Researcher: What surface does this nanobody cover on its target, a DUF305 domain-containing protein from Methylobacteriaceae?

Modeller: A helical face where glutamates and lysines mingle with glutamines and small hydrophobic patches. The structures and binding changes we discuss are all computed, not measured.

Researcher: The target is: MQGGEHSRGMQGGSMQGMQGQSAQGMQGMTMQNMNQVQQEFHASMQKMNQEMMQGMMDPDPGKAWMKQMIAHHQGAVEMSEIVLKHSKDDDVVKEARKTKEQNEKDMKELQAELRRKER

The starting nanobody is: QVQLVESGGGLVQPGGSLRLSCAASGFTISFAAMGWYRQAPGKQRELVARFTRYGSIEYADSVKGRFTISGDNAKNTVYLQMNSLKPEDTAVYYCNAEVWDLSRGGETYNYWGQGTQVTVSS

A model of the two together, with the target as the first chain:
């Protein structure tokens, strides 16, 4: 089974009818209909999902949980980086910076614990 | 085994252009952060251009508007198009990959190519 690979973040595109779309509507959307920021979010979310599914396959449920959470934290860091690059809203920037820092810390703690259990 | 092989350097006059290539093997570039760095004699290695795993692009201020980083997933290759070259762009240019791999504990691993010389001289 192959994961879908679409164009990476290119120059921004015009998006018609995107506001307020449900999760179901997003399944039918192509990369060509997203602006640059939406393309970056989409790419990060796709990789996070693929990596969480990879992690869940560990036969040890504790390790599976740790791997899924590490991938989840990496995705949260990336989505925070995206908004920090593209937003000028001071309240959003403050919250995204806090979120990024906490997820980086939590991810490092889990990485260290996973290393100990794989030794 | 991860390998990065740079090519495309050379001697060029001021105002000229070069295109550098970095052929990657052992990982898929779309899942890595890929970048170009350069080091002039007697100076520290510095970022030139980089894109993240999610496609965000960063350029050093000194090259903005003149250099363009891009990737070709089918060839697993990253490019640096360098236009309007100046003598201060003279350096060895290195390809870098930051590879994040959950099967290896979710750690980031950095890989470097051998470098390719760019010389801008009249």
């Amino acid at each position: 089974m192959q994961g879908g690979e679409h164009s990476r973040g290119m120059q921004g595109g015009s998006m018609q009818g995107m506001q307020g779309q449900s999760a179901q509507g997003m399944q039918g959307m192509t990369m060509q209909n997203m602006n640059q920021v939406q393309q970056e979010f989409h790419a990060s979310m796709q990789k996070m999902n693929q990596e969480m599914m990879q992690g869940m396959m560990d036969p040890d449920p504790g390790k599976a949980w740790m791997k899924q959470m590490i991938a989840h934290h990496q995705g949260a860091v990336e989505m925070s980086e995206i908004v920090l690059k593209h937003s000028k809203d001071d309240d959003v920037v403050k919250e995204a910076r806090k979120t990024k820092e906490q997820n980086e810390k939590d991810m490092k703690e889990l990485q260290a614990e996973l290393r100990r259990k794989e030794r | 085994q991860v390998q990065l092989v740079e090519s495309g350097g050379g001697l060029v006059q001021p105002g000229g252009s070069l295109r550098l290539s970095c052929a990657a093997s052992g990982f898929t570039i779309s899942f890595a952060a890929m970048g170009w760095y350069r080091q002039a004699p007697g100076k520290q290695r510095e970022l030139v251009a980089r894109f993240t795993r999610y496609g965000s692009i960063e350029y050093a201020d000194s090259v903005k508007g003149r250099f363009t980083i891009s990737g070709d997933n089918a060839k697993n290759t990253v490019y640096l198009q360098m236009n309007s070259l100046k003598p201060e762009d003279t350096a060895v240019y290195y390809c870098n990959a930051e590879v994040w791999d959950l099967s290896r504990g979710g750690e980031t691993y950095n890989y470097w190519g051998q470098g390719t010389q760019v010389t801008v001289s009249s």

Where do they meet?

Modeller: Numbering each chain sequentially, without an antibody scheme, binder CDR1 lies against target K47 and Q50. CDR2 spans target residues from E40 to K85, and CDR3 reaches from target E51 past I70 to R115. Each mutant is built on, and compared with, the best design so far, our baseline.

Researcher: With Y54->H + G106->H in the binder, is the complex more or less stable?

Modeller: Less stable, by prediction. In CDR2, Y54 rests against target E40, S44, E78 and I82 and hydrogen-bonds to E81. In CDR3, the G106 backbone bonds to target Q111. The mutant has no reliable pose, and either change could be responsible.

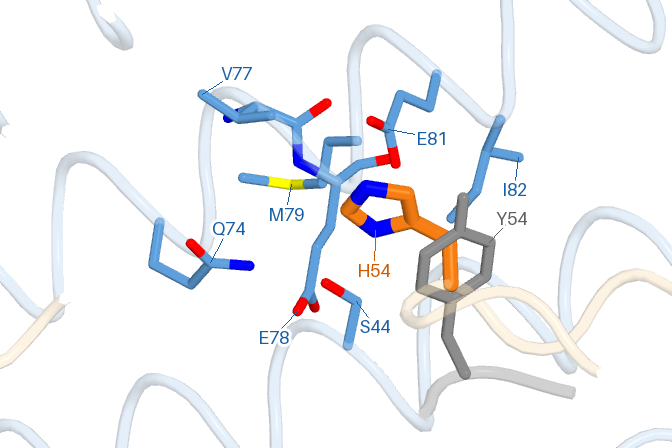
Y54->H overlaid on the earlier pose near target E78, E81 and I82, with the old side chain gray, the new orange and target residues blue. Only one of the repeated predictions is pictured each time, with dashes for its possible hydrogen bonds; the text goes by what most predictions agree on, which may be fewer bonds.

Researcher: Any binding penalty from F31->W?

Modeller: None; it's a predicted bonus, and becomes the baseline. This CDR1 ring keeps target K47 and Q50 and now reaches E51, although the pose shifts and binder Y54 leaves target E40. The larger indole probably covers more of these long side chains.

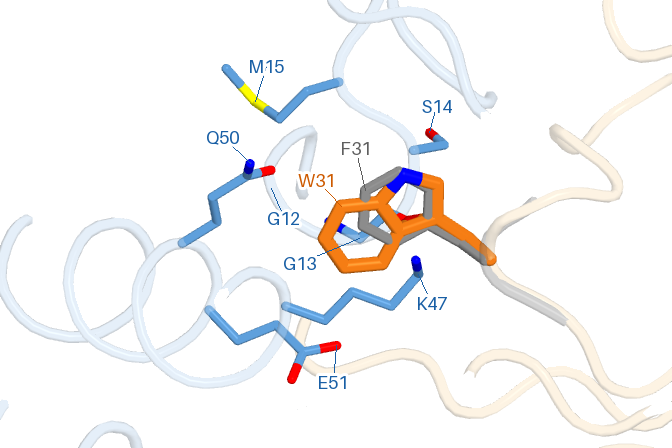
F31->W near target K47, Q50 and E51, with the old binder overlaid on the new pose.

Researcher: Is the binder worse after R53->K + G55->H?

Modeller: Yes, it's expected to bind far worse, with no dependable pose. Binder R53 lies along target K47, bonds to it through the backbone, and forms salt bridges with E51 and E78. Lysine may not span those acids as arginine does. Alternatively, histidine may crowd CDR2 where G55 only grazes target E40.

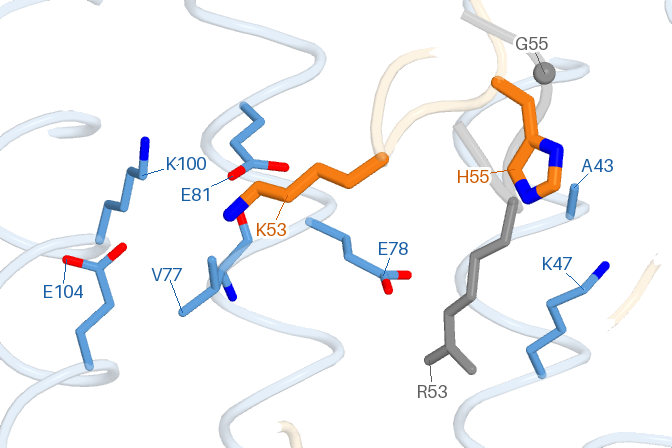
R53->K + G55->H overlaid on the earlier pose near target K47, E78 and E81.

Researcher: Would swapping the baseline for W100->Y + D101->Y improve our hit?

Modeller: No, that's a large predicted setback. In CDR3, W100 covers target E51, I70, A71 and Q74, also hydrogen-bonding to Q74, while D101 has no lasting contact. With no trustworthy pose, I can't separate the tyrosines' effects.

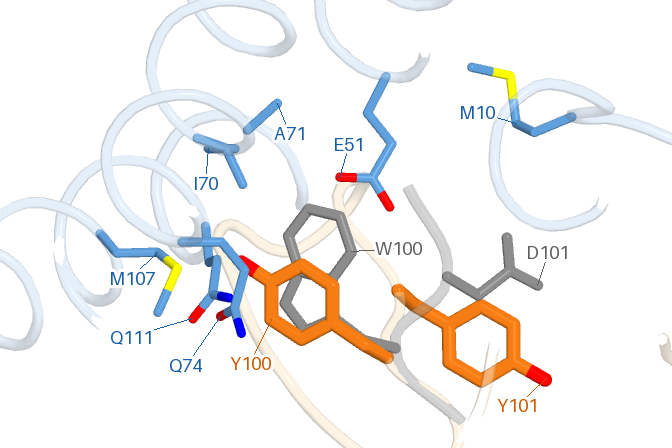
W100->Y + D101->Y overlaid on the earlier pose near target I70, A71 and Q74.

Researcher: Does Y54->N make the binder less effective?

Modeller: No, about equally effective in the prediction, so the baseline stays. Tyrosine's contacts with target E81 and I82 go, but in a shifted pose asparagine sits against A43 and S44 and hydrogen-bonds to E78 and the S44 backbone. Those bonds plausibly compensate for the ring.

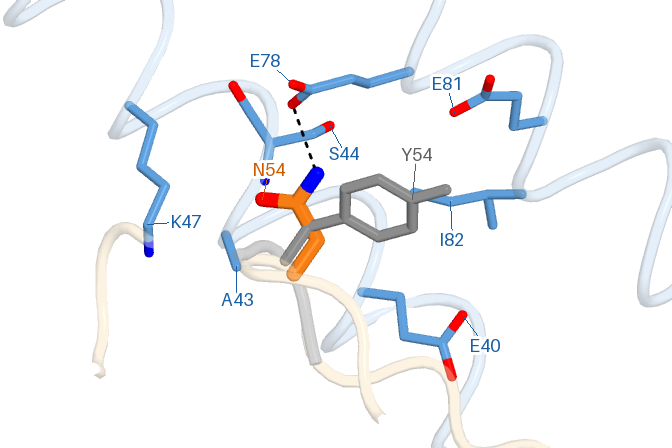
Y54->N near target A43, S44 and E78.

Researcher: How does F27->Q affect the bound state?

Modeller: It's predicted to be destabilised. Neither residue at this CDR1 position steadily touches the target. As the pose shifts, binder R53 gains packing against target E78 but loses its backbone bond to K47. Phenylalanine may support the loop, though the contacts don't establish that.

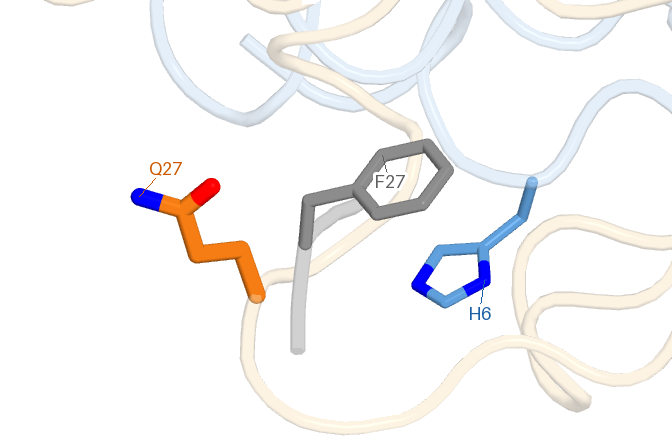
F27->Q near target H6.

Researcher: Is the complex more or less stable with Y54->K?

Modeller: Much less stable, as modelled, and no clear pose emerges. Despite target E78 and E81 nearby, a flexible positive chain apparently can't replace tyrosine's packing and hydrogen bond.

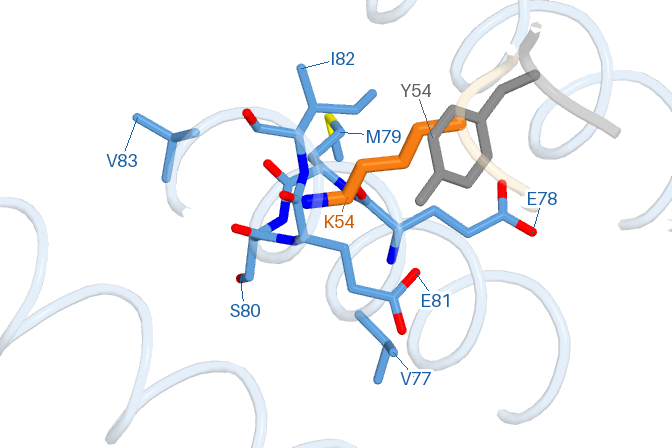
Y54->K overlaid on the earlier pose near target E78, E81 and I82.

Researcher: Does Y54->L carry a penalty?

Modeller: Yes, a large predicted one, with the pose uncertain. Leucine might suit target I82, but it can't hydrogen-bond to the surrounding glutamates as tyrosine and asparagine do.

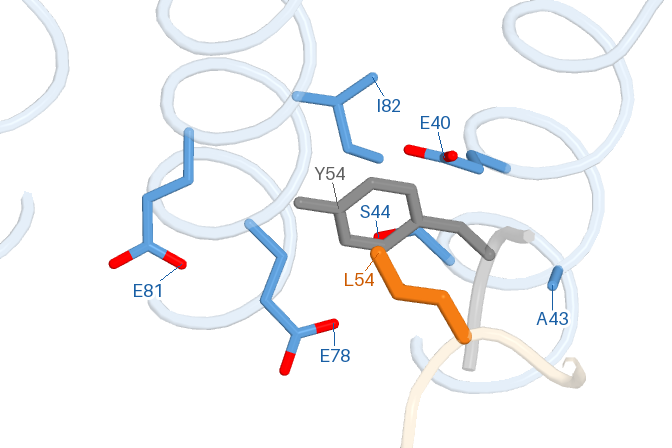
Y54->L near target S44, E78, E81 and I82.

Researcher: Is binding worse after S30->D + W100->L?

Modeller: No, it's predicted to be better, and both changes enter the baseline. Binder D30 keeps the backbone bond to target K47 and may attract its charge. L100 gives up target E51, A71 and the Q74 hydrogen bond, packing against I70, Q74 and M107, which suit an aliphatic chain. In the shifted pose, binder L102 leaves target I70 but bonds through its backbone to K67, and binder T108 bonds to target Q111. Neither change can take sole credit.

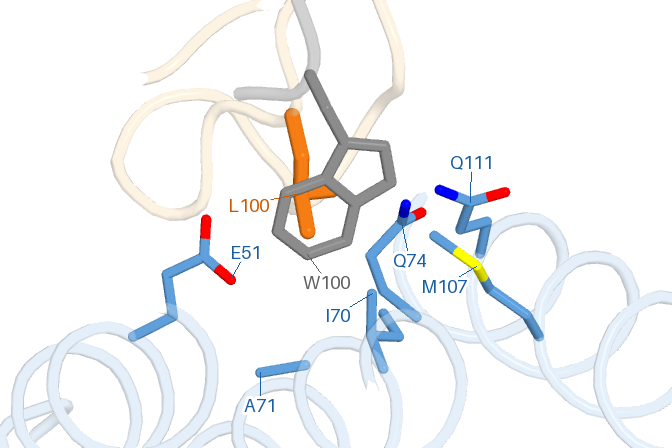
W100->L near target I70, Q74 and M107.

Researcher: Would switching to L102->I improve our hit?

Modeller: Yes, a predicted improvement, which we carry forward. This CDR3 residue retains packing with target E51, Q54 and K67 and adds A71. The pose shifts, costing its backbone bond to K67 and binder L100's contact with target I70. Isoleucine's earlier branch may fit this patch more snugly.

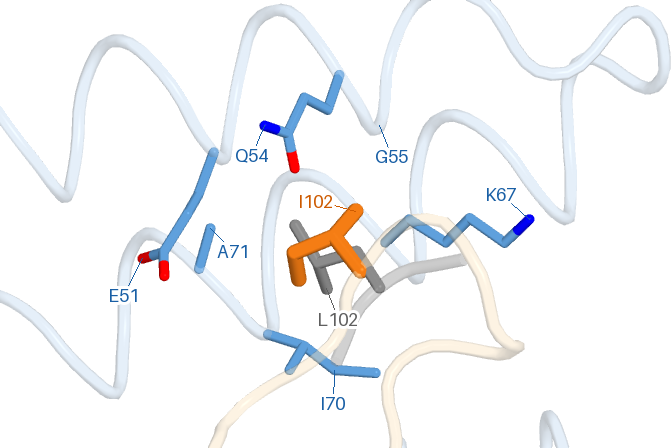
L102->I near target E51, Q54, K67 and A71.

Researcher: Does I102->E leave the binder less effective?

Modeller: Yes, far less by prediction, with no settled pose. Even with target K67 close, glutamate probably suffers from burying a charge beside target E51 and A71, where isoleucine packs.

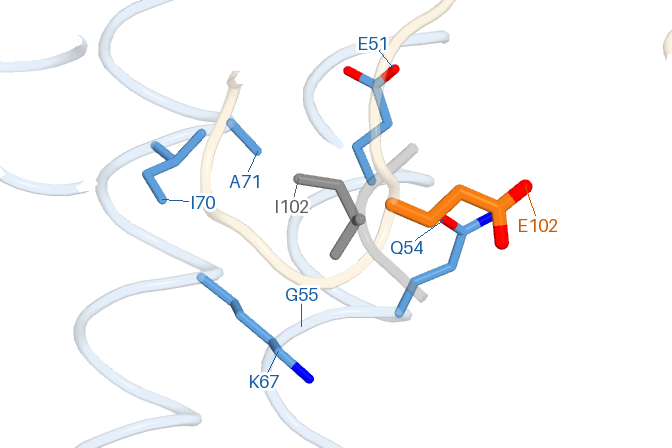
I102->E overlaid on the earlier pose near target E51, K67 and A71.

Researcher: How would you characterise the impact of R53->Y?

Modeller: The modelled bound state is strongly destabilised, and the pose is unresolved. Tyrosine can't form arginine's salt bridges with target E51 and E78. As the only change, it shows that R53 itself matters, probably through both charge and reach.

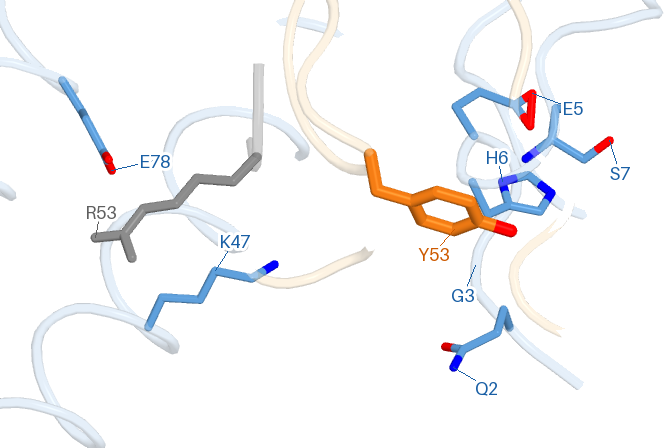
R53->Y overlaid on the earlier pose near target K47 and E78.

Researcher: Would Y54->F + T108->Q make the complex more or less stable?

Modeller: Less stable, the prediction says. In a shifted pose, phenylalanine keeps target S44, E78 and I82 but loses E40 and, lacking a hydroxyl, the E81 bond. In CDR3, glutamine merely brushes target Q111, where threonine hydrogen-bonds. Either loss could contribute.

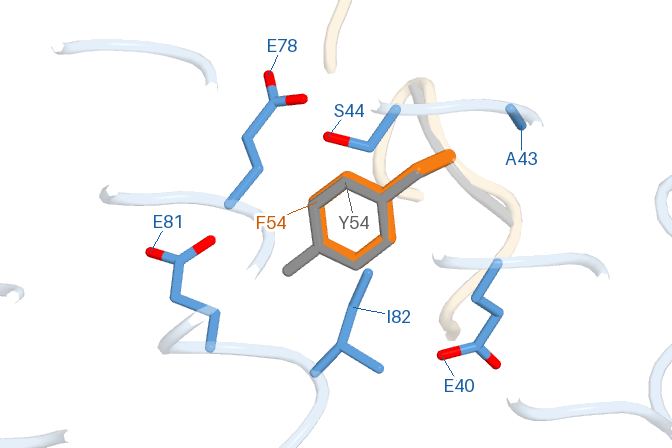
Y54->F near target S44, E78, E81 and I82.

Researcher: Any penalty from R53->Q + Y54->G?

Modeller: Yes, a heavy one is predicted, with no credible pose. CDR2 loses both the charge facing target E51 and E78 and the ring covering S44 and I82, so their shares are unclear.

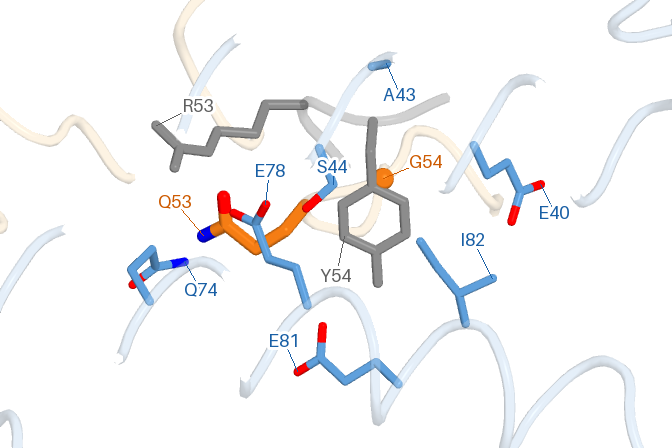
R53->Q + Y54->G overlaid on the earlier pose near target S44, E78 and E81.

Researcher: Is this a worse binder after Y54->R?

Modeller: Yes, far worse in the prediction. Arginine forms a salt bridge with target E40 and still packs against E78 and I82, but loses S44 and E81. As the pose moves, binder E107 gains packing with target R115, while binder R53 stops packing against target K47 and binder I57 loses its backbone bond to target K85. The new bridge seems not to repay that disruption.

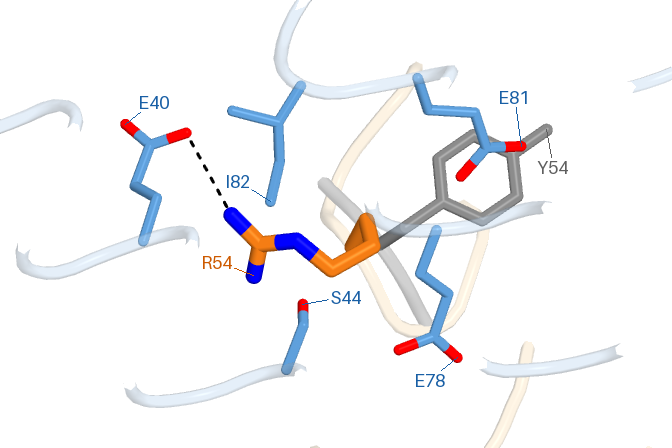
Y54->R near target E40, E78 and I82, with the old binder overlaid on the new pose.

Researcher: Would adopting F51->M + R104->G improve our hit?

Modeller: Yes, a computed improvement, and both join the baseline. Position 51 in CDR2 makes no steady target contact either way. Nor does R104 in CDR3, but G104 hydrogen-bonds through its backbone to target K67. Glycine may let the loop approach while removing a like charge, though methionine could also help indirectly.

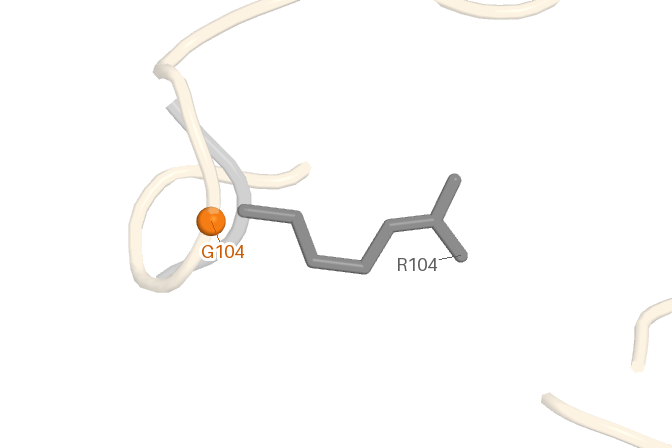
R104->G, with no target residue close enough to be drawn.

Researcher: Does G104->L + T108->V render the binder less effective?

Modeller: Yes, it's predicted to be less effective. Leucine loses the backbone bond to target K67. Valine, without threonine's hydroxyl, loses the bond to target Q111 and only skims it and M107. Binder I102 also loses its baseline contact with target I70. The blame may be shared.

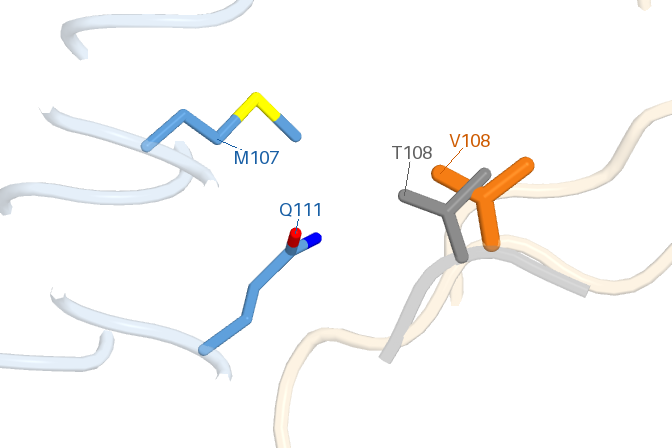
T108->V near target M107 and Q111.

Researcher: What does I102->L do to the bound state?

Modeller: It's destabilised in the model. Leucine keeps target E51, I70 and A71 but trades Q54 for K67. The contacts alone hardly explain that, yet it agrees with the earlier preference for isoleucine's shape.

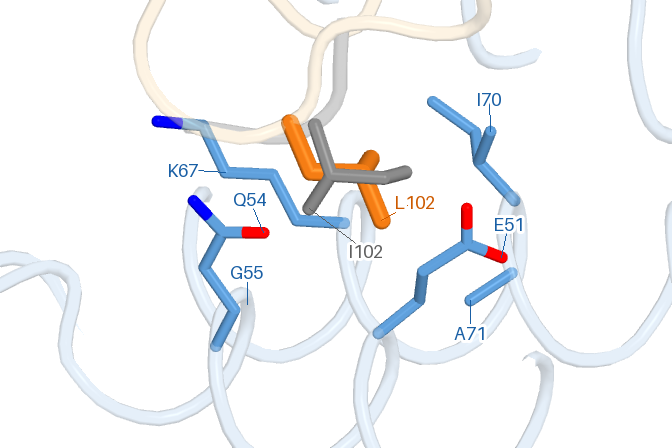
I102->L near target E51, Q54, K67, I70 and A71.

Researcher: Which design is best overall?

Modeller: The one carrying S30->D + F31->W + F51->M + W100->L + L102->I + R104->G. It has a confidently modelled interface and is predicted to bind far better than the start.

Its sequence is: QVQLVESGGGLVQPGGSLRLSCAASGFTIDWAAMGWYRQAPGKQRELVARMTRYGSIEYADSVKGRFTISGDNAKNTVYLQMNSLKPEDTAVYYCNAEVLDISGGGETYNYWGQGTQVTVSS

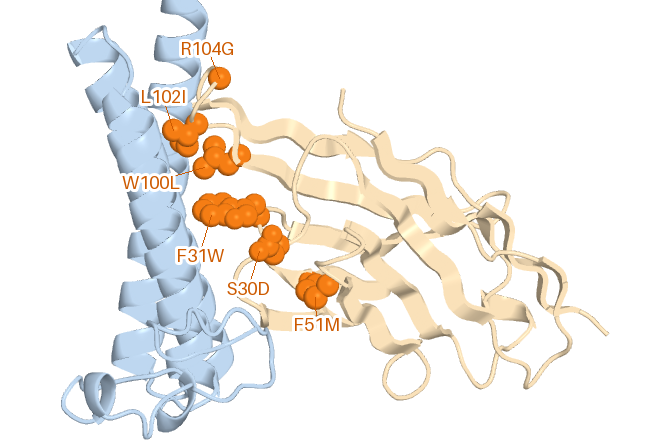
The final complex, target pale blue and binder pale orange, with side chains that differ from the start as orange spheres.

Researcher: What does this target want from a binder?

Modeller: The predictions favor tryptophan at binder 31 over target K47, Q50 and E51, and arginine at binder 53 between target E51 and E78. Binder 54 suits a neutral side chain that both packs and hydrogen-bonds, either tyrosine or asparagine. Binder 102 prefers isoleucine against target E51, Q54, I70 and A71.

With support only from paired changes, they also favor binder D30 by target K47, binder L100 against target Q74 and M107, binder G104 by target K67, and binder T108 bonding to target Q111. Binder S56 and I57 hold target K85, and binder G106 and E107 hold target Q111 and R115, though none is changed alone.

They argue against lysine, arginine or leucine at binder 54, tyrosine at 53, glutamate at 102, and glutamine in place of F27. An opposite charge nearby doesn't, by itself, justify a charged side chain.